# Nanobody designs against a DUF4258 domain-containing protein from the Microgenomates group

Target sequence: MDKNYGGIIWTNHAISRMRDRGIKQSDAWAVWKNPDKSEYSKSKGGWVYERTFGRVTIGVVAKKSENNEWLILSVWSRLR

Starting nanobody, numbered sequentially like the target: EVQLVESGGGLVQAGGSLRLSCVASGIISDDDYLAWYRQPPGNERDWVATIIDGYTFYADSVKGRFTVSRDNAKNTLYLQMNSLEPEDTATYYCWDYDDDIWGQGTLVTVSS

This is the structural model for those sequences.
């Protein structure tokens, strides 16, 4: 997986989660780019984006660095 | 059993410094999504700082005064707190995102 895929930064944690859970990086990028749902999470200190692809909802945690660069910190999936 | 144990809290005068430690019972690495939170007396728990992959993020109220770091060889997360203010008085907790595990907390009291 590419740490700079789609012009944003992917942490090693996010890459590990995608690998472990069989999530395609292109799908996770689509969640960040065009989410169905977005919410700021105080508990994660960042933005939570989700998007549903058929029966699977994929989510990402994203934060903007002080250098104005977006980072994907974590990725998960759930049914529906 | 995986546990997080905070230490280093205490009574300090305003303008002072403290370094908090959080020791994990398991191995930690740069890939771990770790954070510090604090709960002021009678208030809800607030996010303070996050460290992941060497990236650090801070709440606006502590930016420039607090520094989060980790020492993977010691399985320890640190919070260096400088220029402490009475508003920093709280119980400080470390947190592991993936396991959703909190430590027991360490009390920091900043006197004016």
């Amino acid at each position: 997986m590419d740490k700079n895929y789609g012009g944003i930064i992917w942490t090693n944690h996010a890459i590990s989660r995608m690998r472990d859970r069989g999530i395609k990086q292109s799908d996770a990028w689509a969640v960040w780019k065009n989410p169905d749902k977005s919410e700021y999470s105080k508990s994660k200190g960042g933005w939570v984006y989700e998007r549903t692809f058929g029966r699977v909802t994929i989510g990402v945690v994203a934060k903007k660095s002080e250098n104005n660069e977006w980072l994907i910190l974590s990725v998960w999936s759930r049914l529906r | 059993e995986v546990q997080l144990v905070e230490s280093g809290g205490g009574l300090v005068q305003a303008g002072g410094s403290l370094r908090l430690s959080c020791v994990a019972s398991g191995i930690i690495s740069d890939d771990d999504y770790l954070a510090w939170y604090r709960q002021p007396p009678g208030n809800e728990r607030d996010w303070v700082a996050t460290i992941i992959d060497g990236y650090t993020f801070y709440a606006d109220s502590v930016k420039g005064r607090f520094t989060v770091s980790r020492d993977n060889a010691k399985n320890t997360l640190y919070l260096q707190m400088n220029s402490l203010e009475p508003e920093d008085t709280a119980t400080y907790y470390c947190w592991d995102y993936d396991d959703d595990i909190w430590g027991q907390g360490t009390l920091v009291t900043v006197s004016s």

All structures and binding effects described here came from computation rather than measurement.

## Y97E and D100N

Both substitutions lay in the nanobody's CDR3. Y97 had rested against target H13, K44, V61 and S74, while D100 had no lasting contact.

Predicted affinity rose, and this design became the template, the running best on which further substitutions were made. E97 formed hydrogen bonds with target H13 and S74 and a salt bridge with R17, while N100 stayed free. A carboxylate probably suited this polar, basic patch, although its effect was not separated from that of D100N.

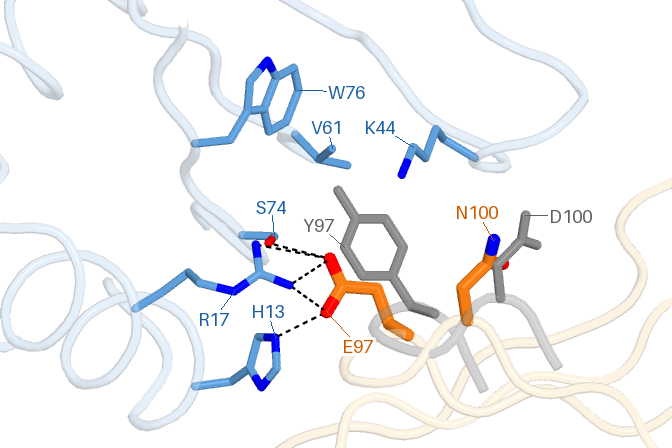
Y97E and D100N near target H13, R17, K44 and S74, with old side chains in gray, new ones in orange and target residues in blue. Only one of the repeated predictions is pictured each time, with dashes for its possible hydrogen bonds; the text goes by what most predictions agree on, which may be fewer bonds.

## D31N and Y33L

In CDR1, D31 had hydrogen-bonded to target N12, and Y33 had lain against target H13, L73 and S74.

Predicted affinity fell, so the template stood. N31 kept the bond to target N12 and added a backbone hydrogen bond to H13. L33 still reached target H13 and L73 but not S74. Either the reduced packing or the missing charge could have been responsible.

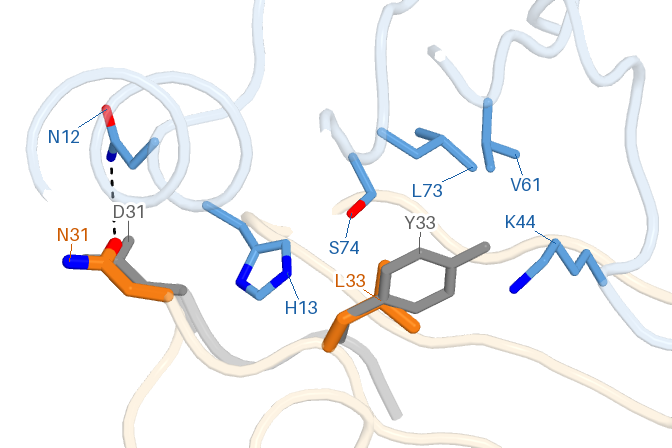
Y33L and D31N beside target N12, H13, L73 and S74.

## F57W

The CDR2 residue F57 had sat against target K63 and L73.

With tryptophan there, predicted affinity rose, and the substitution was carried forward. W57 retained those contacts, extended to target K64 and L71, and hydrogen-bonded to the K64 backbone. The likely advantage was that an indole offers both a broader nonpolar face and an NH donor, which phenylalanine lacks.

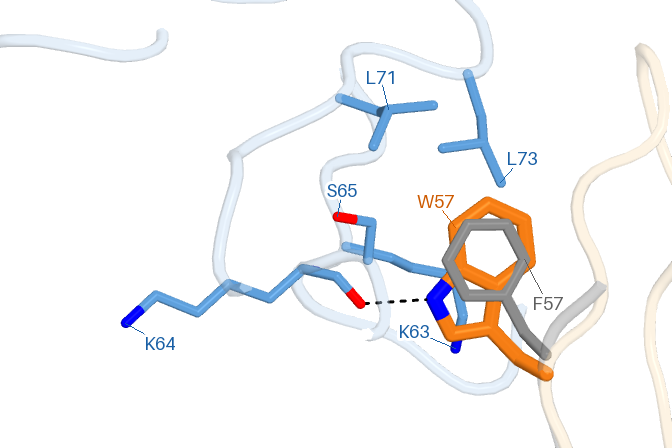
F57W with target K63, K64, L71 and L73.

## S29L, D32R, Y33S and T50H

In CDR1, S29 and D32 had made no stable contact, whereas Y33 had covered target H13, L73 and S74 and hydrogen-bonded to the K44 backbone. T50 in CDR2 had only grazed target L73.

Predicted affinity rose, making this the new template. L29 remained free, R32 brushed target H13, S33 touched only H13, and H50 hydrogen-bonded to the target S43 backbone.

The nanobody also shifted. Its framework W47 gained target K42 and S43, and its D53 bonded to the target H13 backbone, while D31 lost its hold on target N12 and Y37 its bond to target S43. In this pose W57 faced target K42 to G45, and E97 paired with target K44. Removing the bulky tyrosine may have allowed the reseating, but no single substitution could be credited.

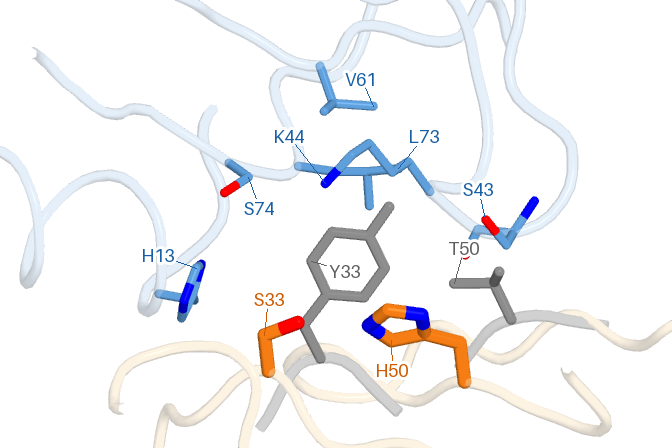
Y33S and T50H near target H13, S43, K44 and L73.

## D30S, D31N, I52V and W57F

D30 had been free, and D31 had skimmed target N12 and H13. In CDR2, I52 had nestled against target T11, H13 and L73. W57 had hydrogen-bonded to the target K42 and S43 backbones and lain across S43, K44, G45 and L73.

Predicted affinity fell sharply, and the design was set aside. S30 made no steady contact, N31 grazed target H13, V52 lost target T11, and F57 moved to target K63 and L73. The pose shifted, restoring the bond from Y37 to target S43 and breaking the one from H50. This partial return to the starting arrangement suggested that W57 helped hold the newer pose.

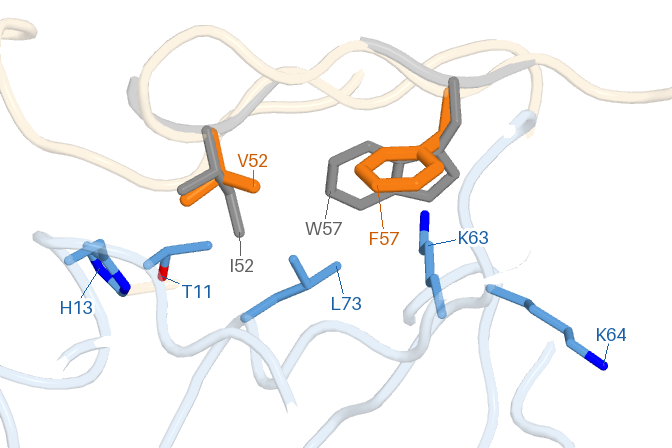
W57F and I52V near target T11, H13, K63 and L73, with the template superimposed on this design's pose.

## D53A and W57F

D53 had touched target T11 and N12 and hydrogen-bonded to the N12 and H13 backbones. W57 had supplied backbone bonds to target K42 and S43.

The result was a large fall in predicted affinity. A53 touched target T11 and L73, and F57 touched target K44 and G45, but neither side chain could hydrogen-bond. Nanobody S33 and I52 also lost target H13. New contacts elsewhere, including a backbone bond from D98 to target R21, apparently could not make up for these losses.

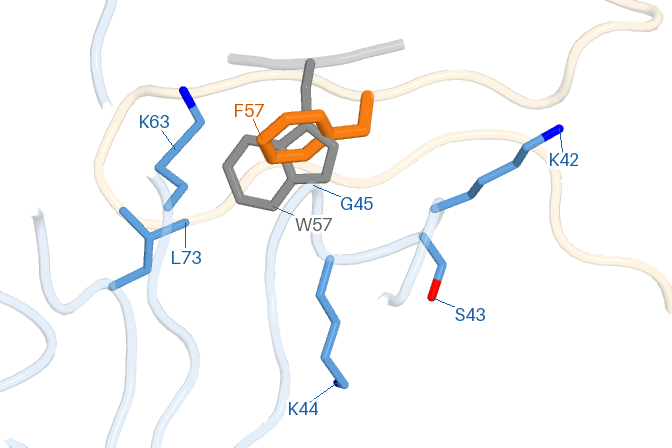
W57F with target K42, S43, K44, G45, K63 and L73.

## G54D

G54, in CDR2, had no persistent contact with the target.

Predicted affinity was essentially unchanged, and the template kept its glycine. D54 found no partner either, which probably explained why the added charge mattered so little.

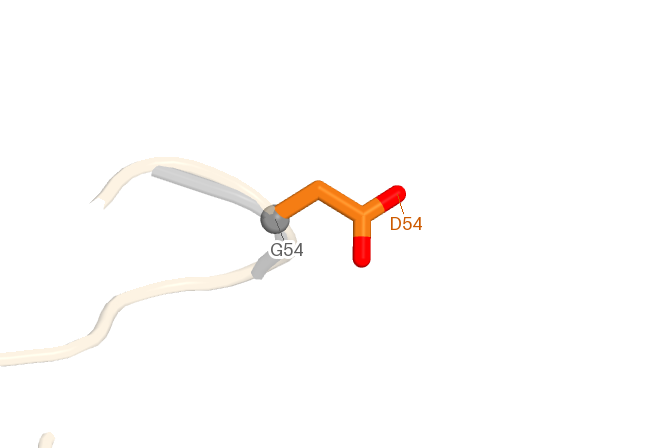
G54D, with no target residue close enough to be drawn.

## I52V and D98F

I52 had contacted target T11, H13 and L73. D98, in CDR3, had hydrogen-bonded to target H13 and formed a salt bridge with R17.

Predicted affinity fell steeply, and no reliable binding arrangement emerged from which to read new contacts. Phenylalanine could not reproduce the aspartate's polar interactions, and valine offered less packing surface, so either may have contributed.

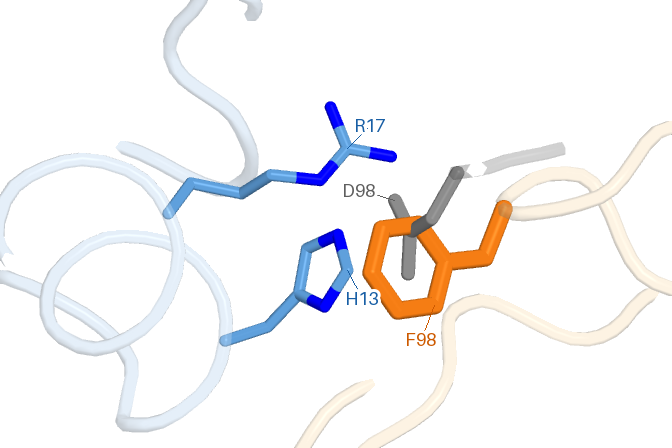
D98F beside target H13 and R17.

## D31N, H50T, I52V and W57F

D31 had lightly touched target N12 and H13, and I52 had met T11, H13 and L73. H50 had bonded to the target S43 backbone, and W57 to those of K42 and S43.

This combination brought a large fall in predicted affinity and left the pose uncertain. Positions 50 and 57 had both reverted to their starting residues, plausibly weakening the grip on the backbone around target S43.

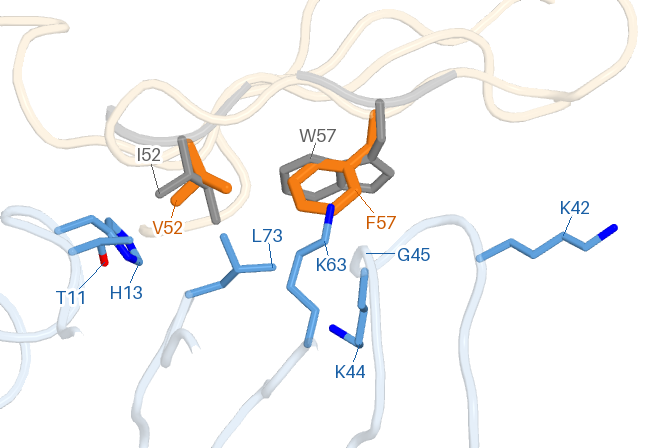
W57F and I52V laid onto the template's pose, near target T11, H13, K42, K44 and L73.

## R32Q

R32 had made only glancing contact with target H13.

Predicted affinity fell a long way, so arginine was retained. Q32 had no steady partner, and nanobody D53 lost its contact with target T11. These small differences did not explain so large an effect. Arginine may have supported the conformation of the acidic CDR1 loop, but that remained conjecture.

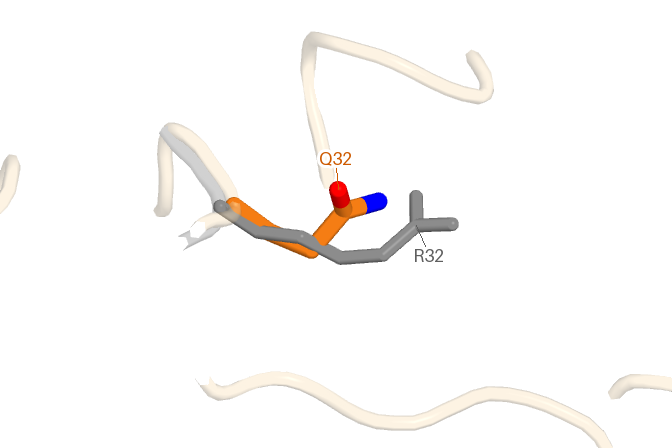
R32Q, with the template superimposed on this design's pose and no target residue close enough to be drawn.

## D31E and D53Y

D31 had lain at the fringe of target N12 and H13, while D53 had hydrogen-bonded to their backbones and touched T11.

Predicted affinity fell heavily, and the nanobody could not be placed with confidence. A short carboxylate is well suited to accepting hydrogen bonds from backbone NH groups near the start of a helix. Tyrosine was probably too bulky for that role, though D31E may have shared the cost.

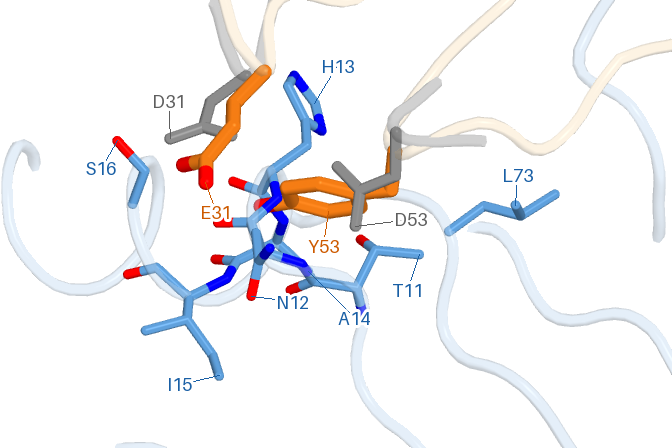
D53Y and D31E laid onto the template's pose, beside target T11 to S16 and L73.

## D31T, I52F, D53E and D98N

D31 had brushed target N12 and H13, I52 had fitted against T11, H13 and L73, and D53 had bonded to the N12 and H13 backbones. D98 had engaged target H13 and R17.

Again predicted affinity fell sharply, with no dependable pose. Phenylalanine added bulk, glutamate lengthened the carboxylate's reach, and asparagine removed the charge facing target R17. Any of these could have upset a close fit.

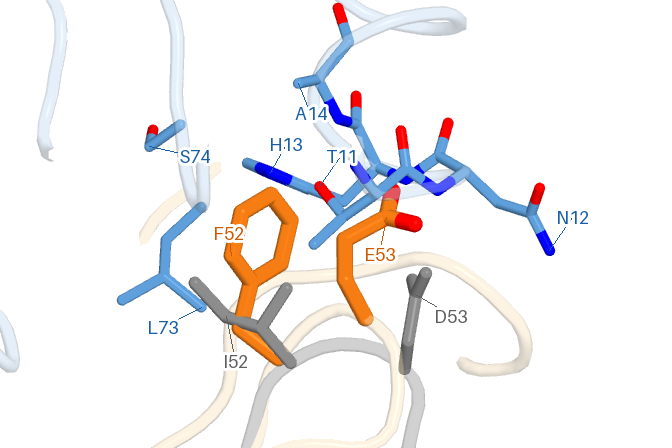
I52F and D53E laid onto the template's pose, near target T11, N12, H13 and L73.

## I52D

I52 had provided a branched, nonpolar side chain against target T11, H13 and L73.

On its own, this substitution caused a large fall in predicted affinity. The nanobody adopted a different pose, in which D52 formed salt bridges with target R17 and R21. A charge was probably too costly to bury beside target L73, and the new ion pairs did not compensate.

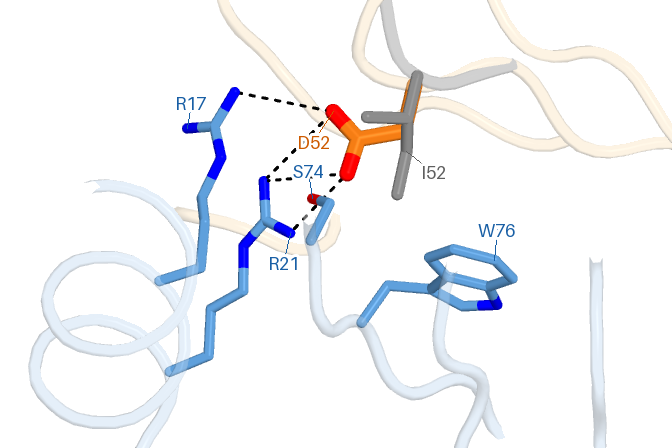
I52D near target R17, R21, S74 and W76, with the template superimposed on this design's pose.

## R32Y and D98G

R32 had just reached target H13, and D98 had bonded to both H13 and R17.

Predicted affinity fell substantially, and the modelled complex was unreliable. Glycine left no side chain to pair with target R17. However, replacing R32 alone had already been costly, so the loss could not be assigned to D98G.

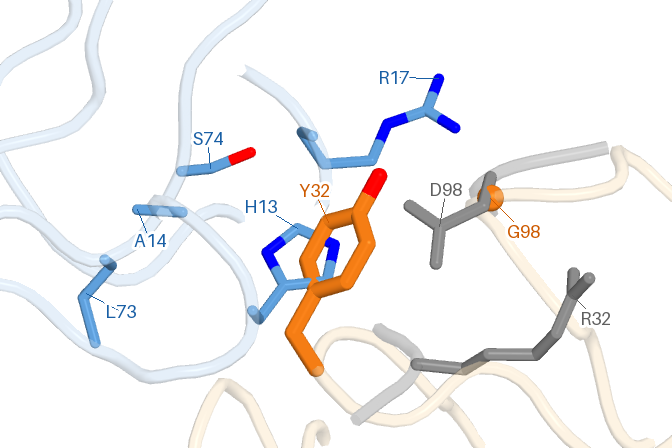
R32Y and D98G laid onto the template's pose, near target H13, A14, R17 and L73.

## W57L and E97Y

W57 had spanned target S43 to G45 and L73, with backbone bonds to K42 and S43. E97 had formed a salt bridge with target K44.

A steep fall in predicted affinity followed, without a trustworthy pose. Leucine lacked the indole's breadth and donor, and tyrosine lacked the charge, so the hold around target K44 probably weakened from both sides.

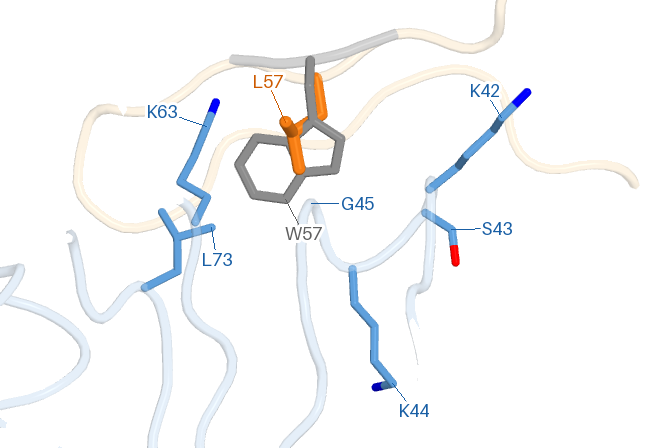
W57L laid onto the template's pose, with target K42 to G45, K63 and L73.

## D31T and W57E

D31 had made marginal contact with target N12 and H13, while W57 had lain against target S43 to G45 and L73 and bonded to the K42 and S43 backbones.

Predicted affinity fell markedly, and no convincing placement was found. Despite the nearby target lysines, glutamate seemed a poor substitute for a ring that could cover L73 and donate to backbone carbonyls. D31T was not tested alone.

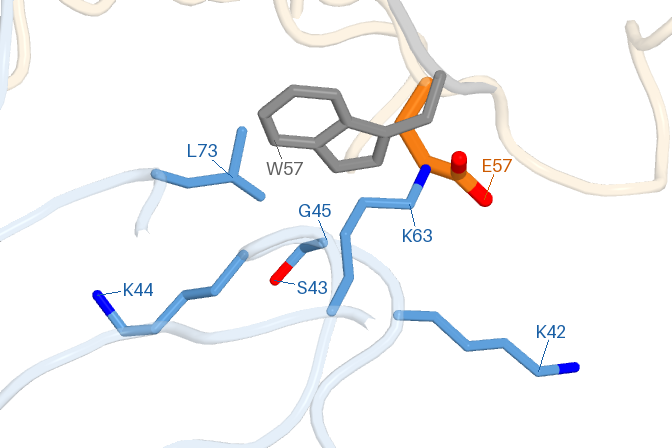
W57E laid onto the template's pose, with target K42 to G45, K63 and L73.

## D31A and D53Y

D31 had skimmed target N12 and H13, and D53 had hydrogen-bonded to their backbones.

Predicted affinity fell far below the template's, and the pose was unresolved. D53Y had now fared poorly with both a longer and a smaller residue at position 31. That pointed toward the tyrosine, although both designs also lacked D31.

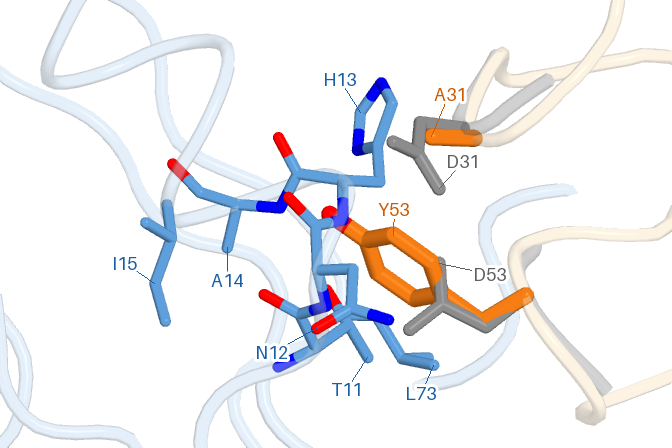
D53Y and D31A laid onto the template's pose, beside target T11 to I15 and L73.

## R32D, S33F, W57F and N100D

R32 had grazed target H13, S33 had rested against it, and N100 had been free. W57 had bonded to the target K42 and S43 backbones.

Predicted affinity fell sharply, leaving the template in place. D32 and D100 made no lasting contact, F33 covered target H13, L73 and S74, and F57 returned to target K63 and L73. The pose shifted, with Y37 again bonding to target S43 in place of H50. These largely starting-like residues seemed to favor the starting arrangement.

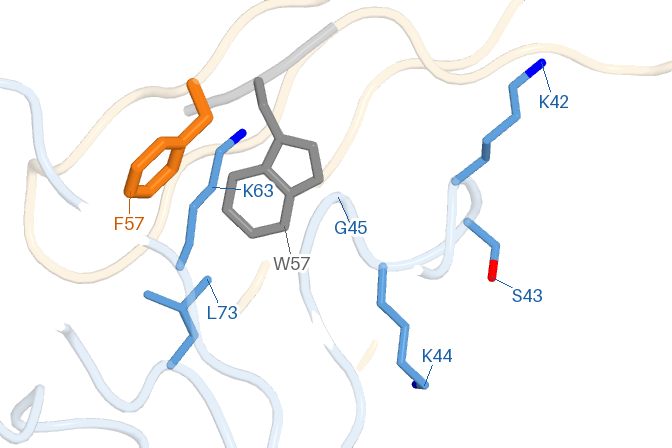
W57F near target K42 to G45, K63 and L73.

## The final design and what the target favors

The best design combined S29L, D32R, Y33S, T50H, F57W, Y97E and D100N. Its predicted affinity was far above that of the starting nanobody, and its interface was modelled with confidence.

Final sequence: EVQLVESGGGLVQAGGSLRLSCVASGIILDDRSLAWYRQPPGNERDWVAHIIDGYTWYADSVKGRFTVSRDNAKNTLYLQMNSLEPEDTATYYCWDEDDNIWGQGTLVTVSS

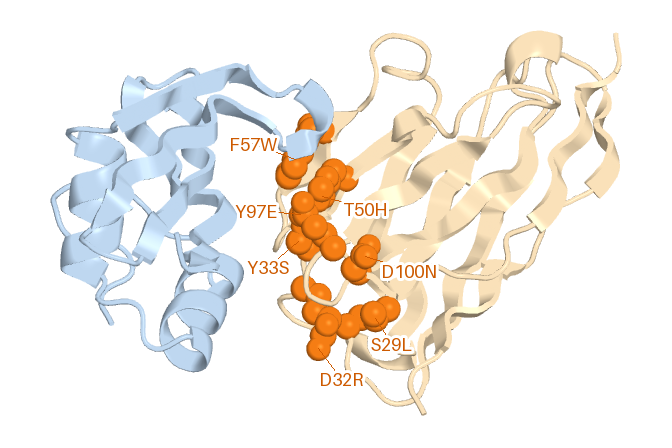
The whole final complex, with the target in pale blue, the nanobody in pale orange and side chains that differ from the start as orange spheres.

The predictions favored an interface led by CDR2. Nanobody position 52 suited a nonpolar isoleucine against target T11, H13 and L73, with Y55 covering T11, L71 and L73. Position 53 suited a short carboxylate at the target N12 and H13 backbones. Position 57 favored tryptophan's broad ring and donor, joined by H50 and W47 along the target segment from K42 to G45.

Acidic side chains were favored where they met a basic partner: nanobody D60 with target K42, E97 with K44, and D98 with R17. In CDR1, the predictions supported keeping R32 despite its slight contact, while the small S33 was favored only as part of a combination.

The predictions argued most directly against a charge at position 52 and glutamine at 32. Designs that replaced D53, W57 or D98 also lost much predicted affinity, though always alongside other substitutions. Adding an unpartnered charge at position 54 brought no predicted benefit.